Designing a minibinder against an ACT domain-containing protein

The target was an ACT domain-containing protein from Burkholderiales.

Target sequence: APERVLQTTWSADVLGGRGASVYPVDLMIEATDRQGLLRDISEVFAREKINVVGVKTQSRRTAAFMQFTVEVSNSAQVQRACTLLGEVSGVVRAGRKA

Starting binder sequence: NPPDFEIELRFREKDGKLTVTLEISARGGEEARRIYEEMKRRLEEAMRRHRDPDELRQARLRIMADAVDDLRALFRRLAREAAQ

This is the structural model for those sequences.
Amino acid sequence: APERVLQTTWSADVLGGRGASVYPVDLMIEATDRQGLLRDISEVFAREKINVVGVKTQSRRTAAFMQFTVEVSNSAQVQRACTLLGEVSGVVRAGRKA
Amino acid sequence: NPPDFEIELRFREKDGKLTVTLEISARGGEEARRIYEEMKRRLEEAMRRHRDPDELRQARLRIMADAVDDLRALFRRLAREAAQ
Repeated sequence: APERVLQTTWSADVLGGRGASVYPVDLMIEATDRQGLLRDISEVFAREKINVVGVKTQSRRTAAFMQFTVEVSNSAQVQRACTLLGEVSGVVRAGRKA
Repeated sequence: NPPDFEIELRFREKDGKLTVTLEISARGGEEARRIYEEMKRRLEEAMRRHRDPDELRQARLRIMADAVDDLRALFRRLAREAAQ
């Protein structure tokens, strides 16, 4: 059985706080795995000014399954992000977790 | 079917502190630790350097993506080597 290789937690002081009202949403992405996949997905979030507060990724042979927990202000922001994520090379589907 | 490997990273901001949790379900030993230590170093530097929340958010995303991609590449290589 697989075992935990690394579990670590650390904290650091941060400057400033959040002012905007946001709520968390889980997004599910299924993709063909490749070098740079996470970087390209993250660039969508960066351009759309979406804060990522978690990522859980699993690999099965050539497939990657990813859950991103993101903070958004409204459903339109989510819909736009998913549309853009679907345009990333290798992404088979992207959508809000039911 | 269990995955070949699983990586989970979480960021939590509370009371002026950023808490980062990384959990990895795979074998990876010392090389995985080096990737984590580099991610931690980059995150600490980014928090000191960037005063603009948008710039910090972008740096965190880039640093996170780099580390996770490196870990994924490591674990795929190790899984291949173990199958020999």

All structures and binding effects described here were predicted by computation, not measured.

The predicted interaction between the target and the D54L mutant was essentially unaffected. In the binder's second helix, D54 had formed a salt bridge with target K49, and leucine rested against the same lysine instead. The charge pair therefore seemed dispensable. The starting design remained the incumbent, the best design so far.

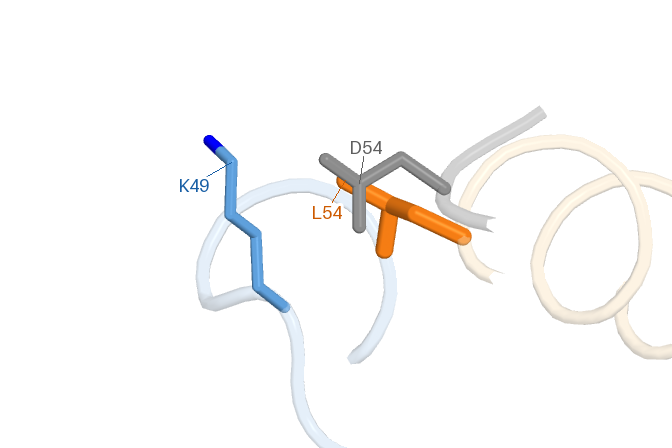
D54L beside target K49, with the old side chain in gray, the new one in orange and the target in blue. Each close-up shows one of several predicted models, with close polar atoms joined by dashes; only those that persist from model to model count as bonds in the text.

Y36W tightened the binder's modelled hold on the target. In the first helix, tyrosine had lain against target T8 and W10 and hydrogen-bonded to W10. Tryptophan touched both, reached target T9 and hydrogen-bonded to T8 instead. Its broader ring probably covered this strand more fully. The mutant became the incumbent.

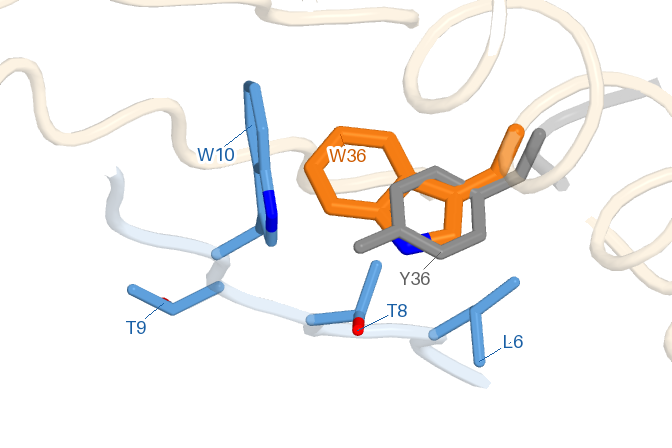
Y36W with target L6, T8, T9 and W10.

With I24L in place, predicted binding was about the same as for the incumbent. In the binder's second strand, I24 had met target L6 through both packing and backbone hydrogen bonding, whereas leucine only grazed target E3 and R4. The contact with L6 was apparently not essential. The swap was not kept.

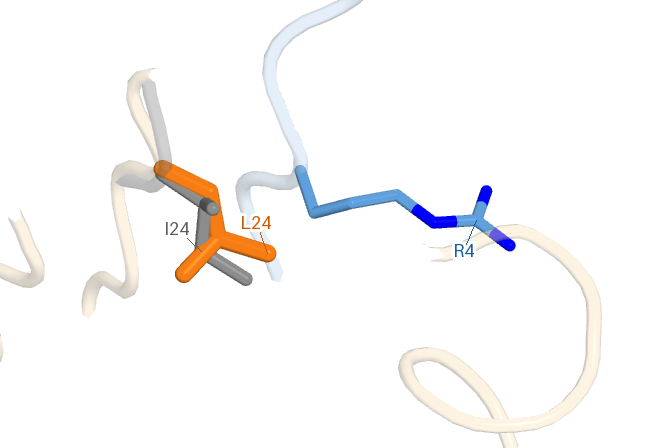
I24L near target R4, with the old binder laid onto the new pose.

A26R+K40L+M47R+D69E was expected to improve binding. In the second helix, D69 had simply touched target L38. The longer glutamate hydrogen-bonded to the backbone of target G36, L37, L38 and R39. These residues lie at the start of a helix, where exposed amide groups generally welcome a negative charge.

In the binder's first helix, R47 kept methionine's contact with target W10 and added A12 and a hydrogen bond to the S11 backbone, while K40L exchanged target W10 for T8. The loop swap A26R lost a backbone hydrogen bond to target R4. Helix capping by E69 was a plausible source of the gain, but no swap was tested alone. All four were carried into the new incumbent.

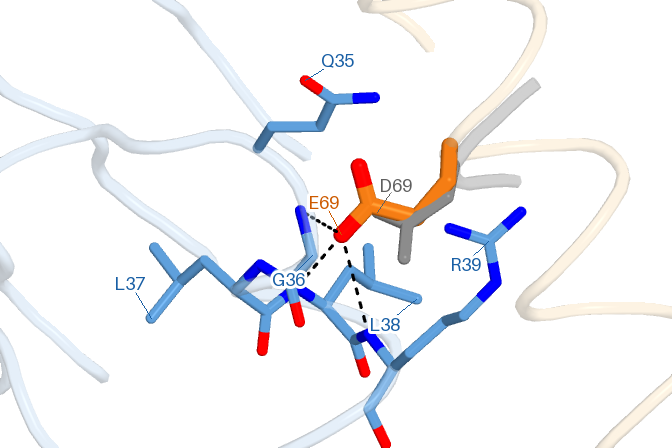
D69E with target Q35, G36, L37, L38 and R39.

For the K17R+L18M+V68S+R72K mutant, predicted affinity fell relative to the incumbent. In the second strand, position 17 stayed peripheral, but M18 lost leucine's close fit against target W10 and A12. In the second helix, the small, polar S68 scarcely reached target L38, and K72 kept the salt bridge to target D33 but lost T57. Reduced nonpolar contact may have caused the decline.

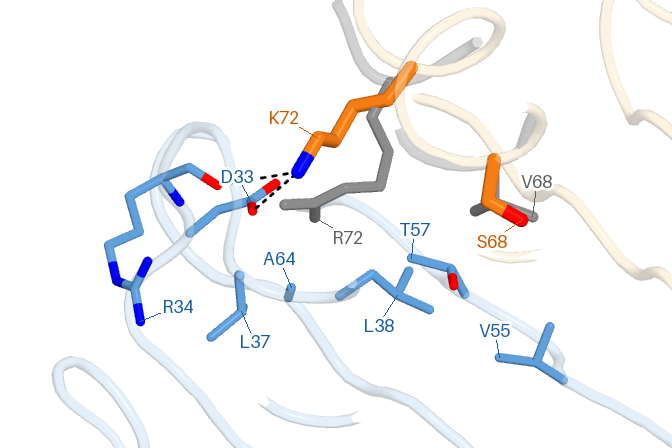
R72K and V68S with target D33, R34, L38 and T57.

The modelled interaction between the target and the G16D+R47E+Q58S+E69L mutant suffered greatly. Binder L69 still touched target L38, but its hydrocarbon side chain could not accept hydrogen bonds from the helix backbone. Binder E47 gave up arginine's contacts along target W10 to A12, and position 58 remained marginal. These losses presumably outweighed a new salt bridge between binder D16 and target R18.

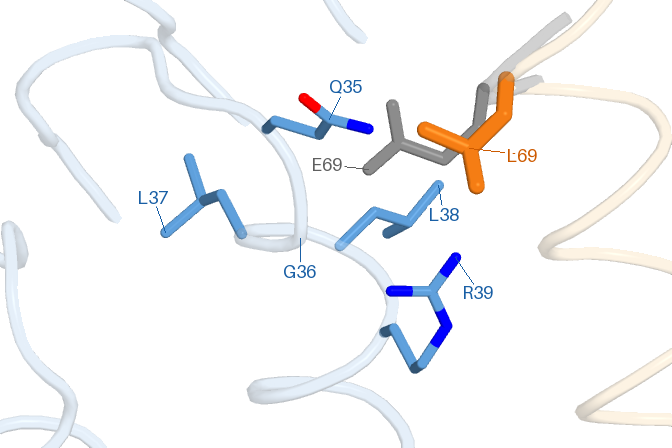
E69L beside the target segment from Q35 to R39.

E6T left the binder's predicted hold about as it was. Threonine in the first strand preserved contact with target K56 and Q58 but gave up the salt bridge to K56. Either that bridge mattered little, or a new one between binder E13 and target R18 offset it. The incumbent stayed.

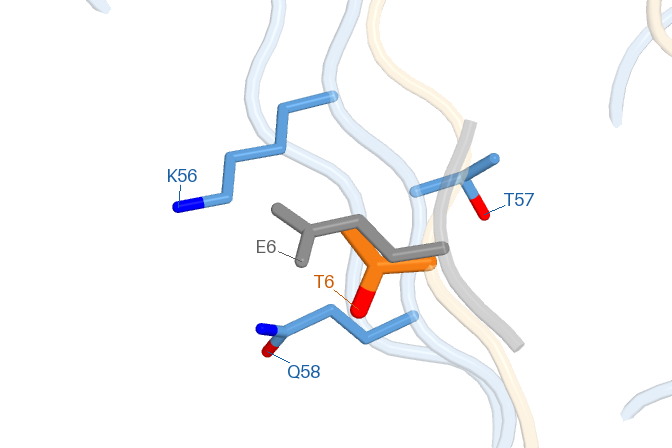
E6T with target K56, T57 and Q58.

With F11L in place, computed binding roughly matched that of the incumbent, which was retained. Leucine lost the ring's contact with target V53 but kept the backbone hydrogen bonding to it. This suggested that strand pairing here did not require an aromatic side chain.

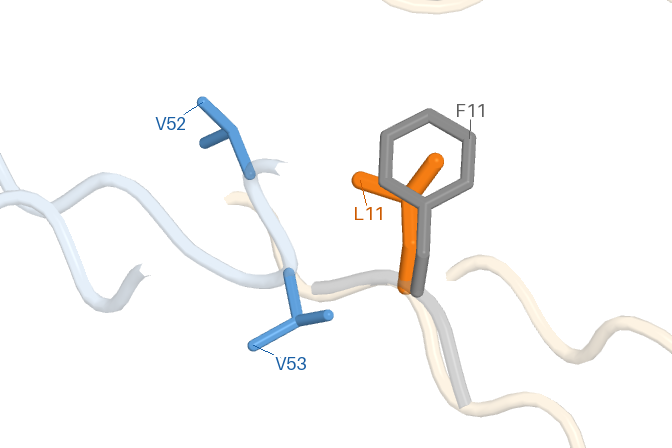
F11L with target V52 and V53.

I24Y+W36Q+R57S+L61Y was expected to weaken binding severely. In the second helix, L61 had nestled among target S42, F45, A46 and V52, a largely nonpolar patch. The bulkier tyrosine left S42 and F45 and hydrogen-bonded to target I50 and N51. Binder S57 lost arginine's packing against target K49 and N51, and Q36 lost tryptophan's against target Q7 and T8. Although binder Y24 gained target V5, the combined disruption probably cost far more.

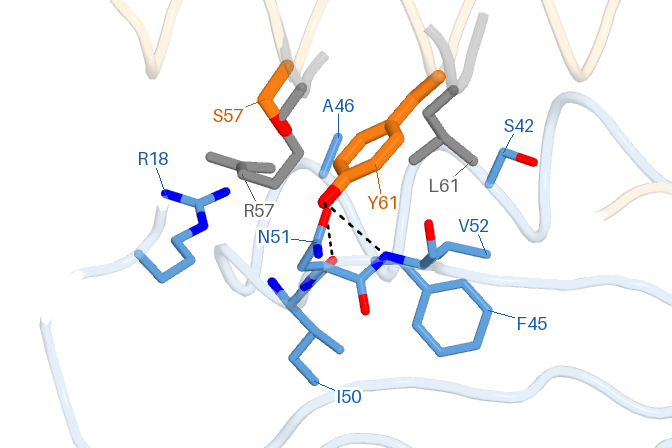
L61Y and R57S with target S42, F45, A46, I50, N51 and V52.

For the F5T+R57D+E69Y+R76N mutant, predicted affinity fell steeply. In the first strand, T5 lost the backbone pairing with target S59, as did its neighbour D4. Binder Y69 touched target Q35 instead of capping the helix, N76 lost the salt bridge to target D33, and D57 left target K49 and N51 for R18. With both strand and helix disturbed, no single swap could be blamed.

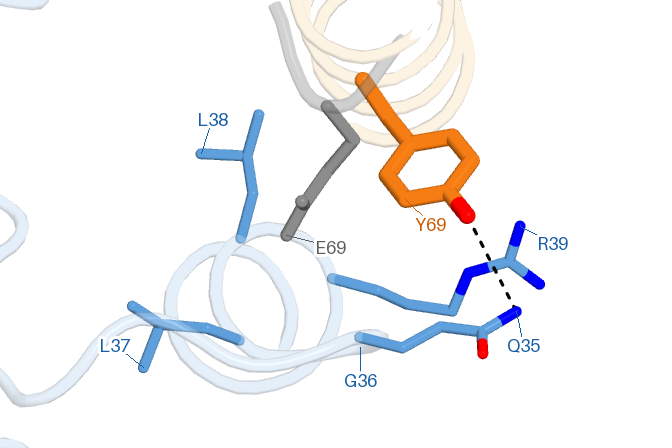
E69Y with target Q35, G36, L37, L38 and R39.

The computed interaction between the target and the F11Y+T19E+I24D+R72K mutant deteriorated sharply, and the binder shifted on the target. Binder Y11 stayed paired with target V53, E19 remained peripheral, and D24 formed a salt bridge with target R4. Binder K72 held target D33 but lost R34 and T57, while the unchanged E69 lost part of its helix cap. The cost may have reflected the overall displacement more than any one contact.

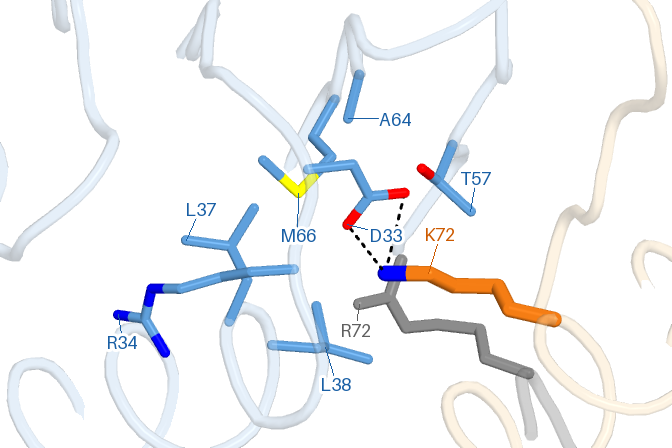
R72K with target D33, R34, L38 and T57.

L9I+G16T+L18P+E44D left the predicted hold much looser than the incumbent's and also moved the binder. Proline has no backbone amide hydrogen, and P18 lost leucine's backbone hydrogen bonding with target W10, plausibly disrupting the second strand. Binder I9 stayed paired with target V55 and added contact with T8. Positions 16 and 44 made little contact before or after.

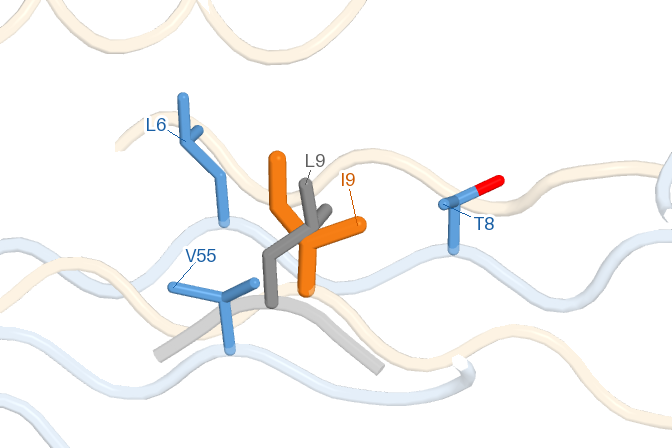
L9I with target L6, T8 and V55.

With I7L+F11V+R57E+R76T in place, predicted binding was far weaker. The first-strand swaps preserved their contacts with target T57 and V53, although binder E6 lost target K56. In the second helix, E57 kept target N51 but exchanged K49 for a salt bridge to R18, and T76 lost the bridge to target D33. Removing the arginines may have mattered, but new salt bridges also formed, and the contacts did not readily explain so large a drop.

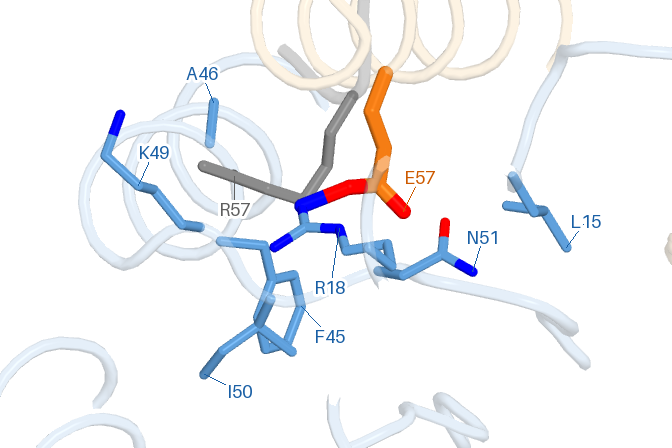
R57E with target R18, K49 and N51.

D54S was expected to leave binding much as it was, and it was not adopted. In this incumbent, D54 only brushed target K49, and serine did likewise. As with D54L, binder R57 lost its contact with K49 at no evident cost. Position 54 appeared to tolerate acidic, polar and nonpolar side chains alike.

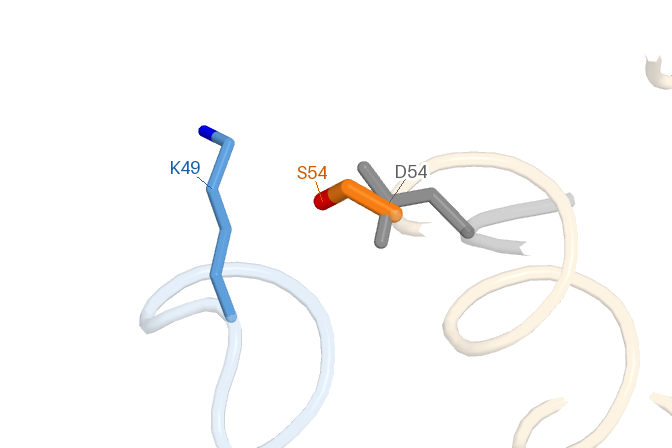
D54S beside target K49.

For the K17N+G29S+L61Q+E69I mutant, modelled affinity dropped far below the incumbent's. The polar Q61 retained only target V52 from leucine's patch. Binder I69 lay against target L38 and R39 without hydrogen-bonding to their backbone, again suggesting that packing could not replace the cap. New contacts from binder N17 to target S11 and from binder S29 to target R4 did not rescue the mutant.

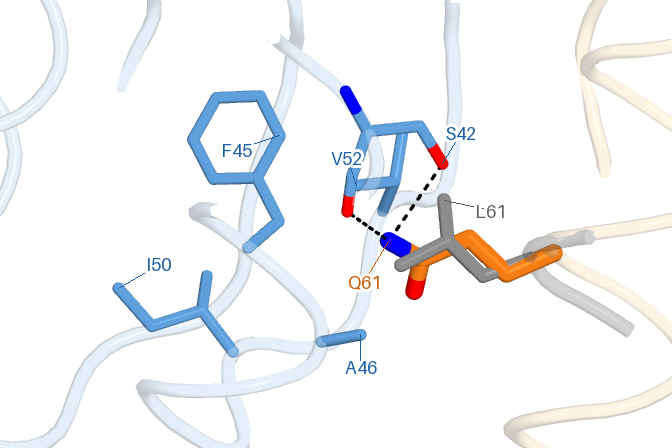
L61Q with target S42, F45, A46, I50 and V52.

The predicted interaction between the target and the T19Q+T21N+L22N+E23A mutant suffered heavily. These second-strand positions had made only glancing contact, as Q19 and A23 still did, while N21 and N22 gained hydrogen bonds to target T9 and T8, respectively. Local contacts thus did not explain the result. Asparagine generally favors strands poorly, so the binder's own fold may have been strained, consistent with distant losses such as the bond from binder E69 to target R39.

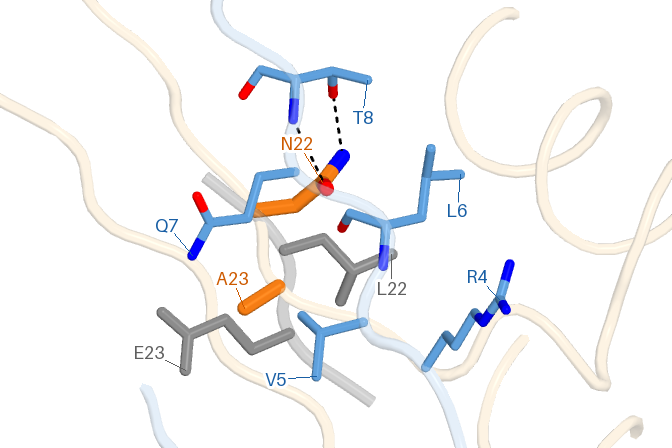
L22N and E23A along the target strand from R4 to T8.

A65V left the modelled hold essentially unchanged. In the second helix, valine kept alanine's contact with target R39 and added L38. Nearby, however, binder L61 lost target F45 and binder R62 lost its salt bridge to target E43. Gains and losses may have cancelled, and the incumbent stood.

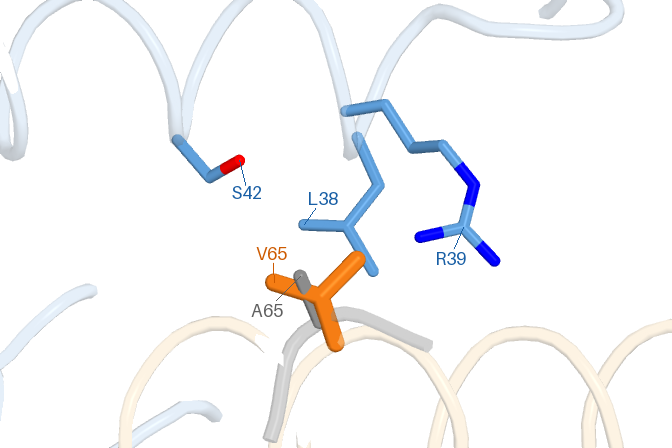
A65V with target L38, R39 and S42.

With N1V+F11L+L18R+D66L in place, predicted binding was weaker than for the incumbent. L18R preserved the pairing with target W10 but placed a positive charge near the target's own R18. D66L removed a salt bridge to target R39, and N1V lost a hydrogen bond to target R60. Since F11L alone had been neutral, the poorer match of charges was a plausible cause.

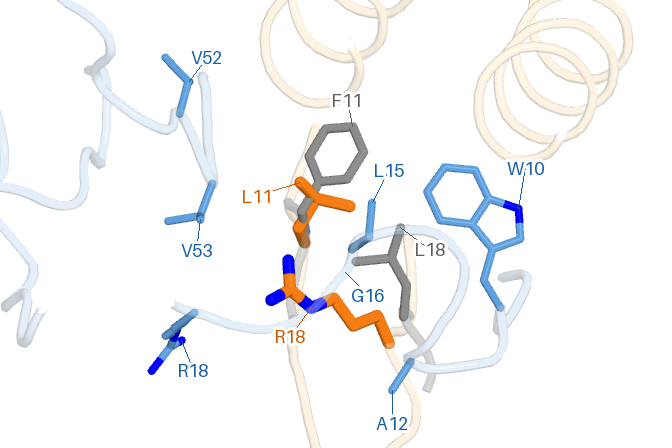
L18R and F11L with target W10, A12, L15, R18 and V53.

R57S+Q58I+A65L+V68A was expected to weaken binding greatly. All four swaps lay in the second helix. I58 gained contact with target A46, and L65 reached target L38, S42, V55 and F68, but the shortened S57 withdrew from target K49 and N51, and A68 from L38. Those losses, or crowding by a leucine where alanine and valine had fitted, may have outweighed the added contact.

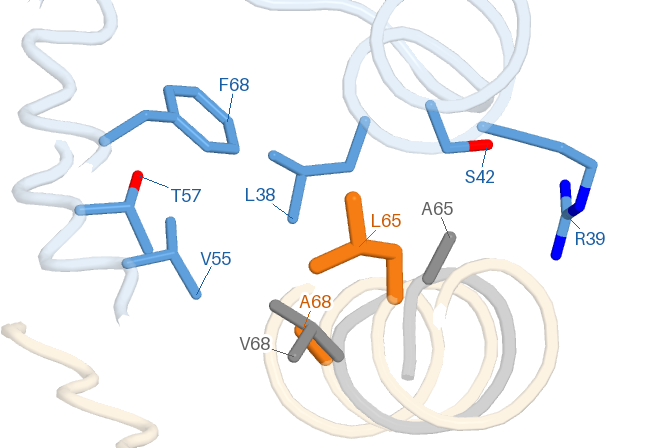
A65L and V68A with target L38, R39, S42, V55 and F68.

The best design overall carried A26R+Y36W+K40L+M47R+D69E. It was predicted to bind better than the starting design, with a confidently modelled interface.

Final binder sequence: NPPDFEIELRFREKDGKLTVTLEISRRGGEEARRIWEEMLRRLEEARRRHRDPDELRQARLRIMADAVEDLRALFRRLAREAAQ

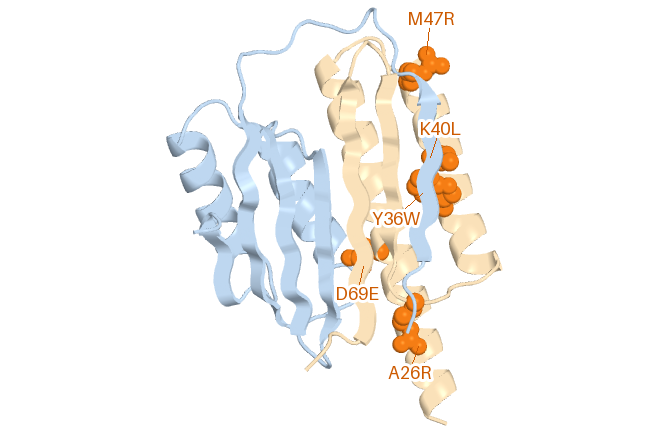
The final complex, with the target in pale blue, the binder in pale orange and the side chains that differ from the start as orange spheres.

The predictions favored a binder whose first strand paired with the target backbone from V53 to S59, and whose first helix and second strand covered target Q7 to A12. A broad aromatic ring at binder position 36 gave the only gain traced to a single swap. Leucines at 18 and 40 and arginine at 47 accompanied it on that surface.

In the binder's second helix, the evidence came mostly from combined swaps. It pointed to glutamate at 69 to cap target G36 to R39, leucine at 61 for the patch around target F45, and valine at 68 against target L38. It also favored a small residue at 65, an acid at 66 facing target R39, arginine at 57 beside target N51, and arginines at 72 and 76 facing target D33.

Binder positions 6, 11, 24 and 54 tolerated the single swaps tried. The predictions argued against uncharged replacements for binder E69, polar groups at 61, shortened side chains at 57 and 68, a positive charge at 18, and proline or repeated asparagines in the second strand.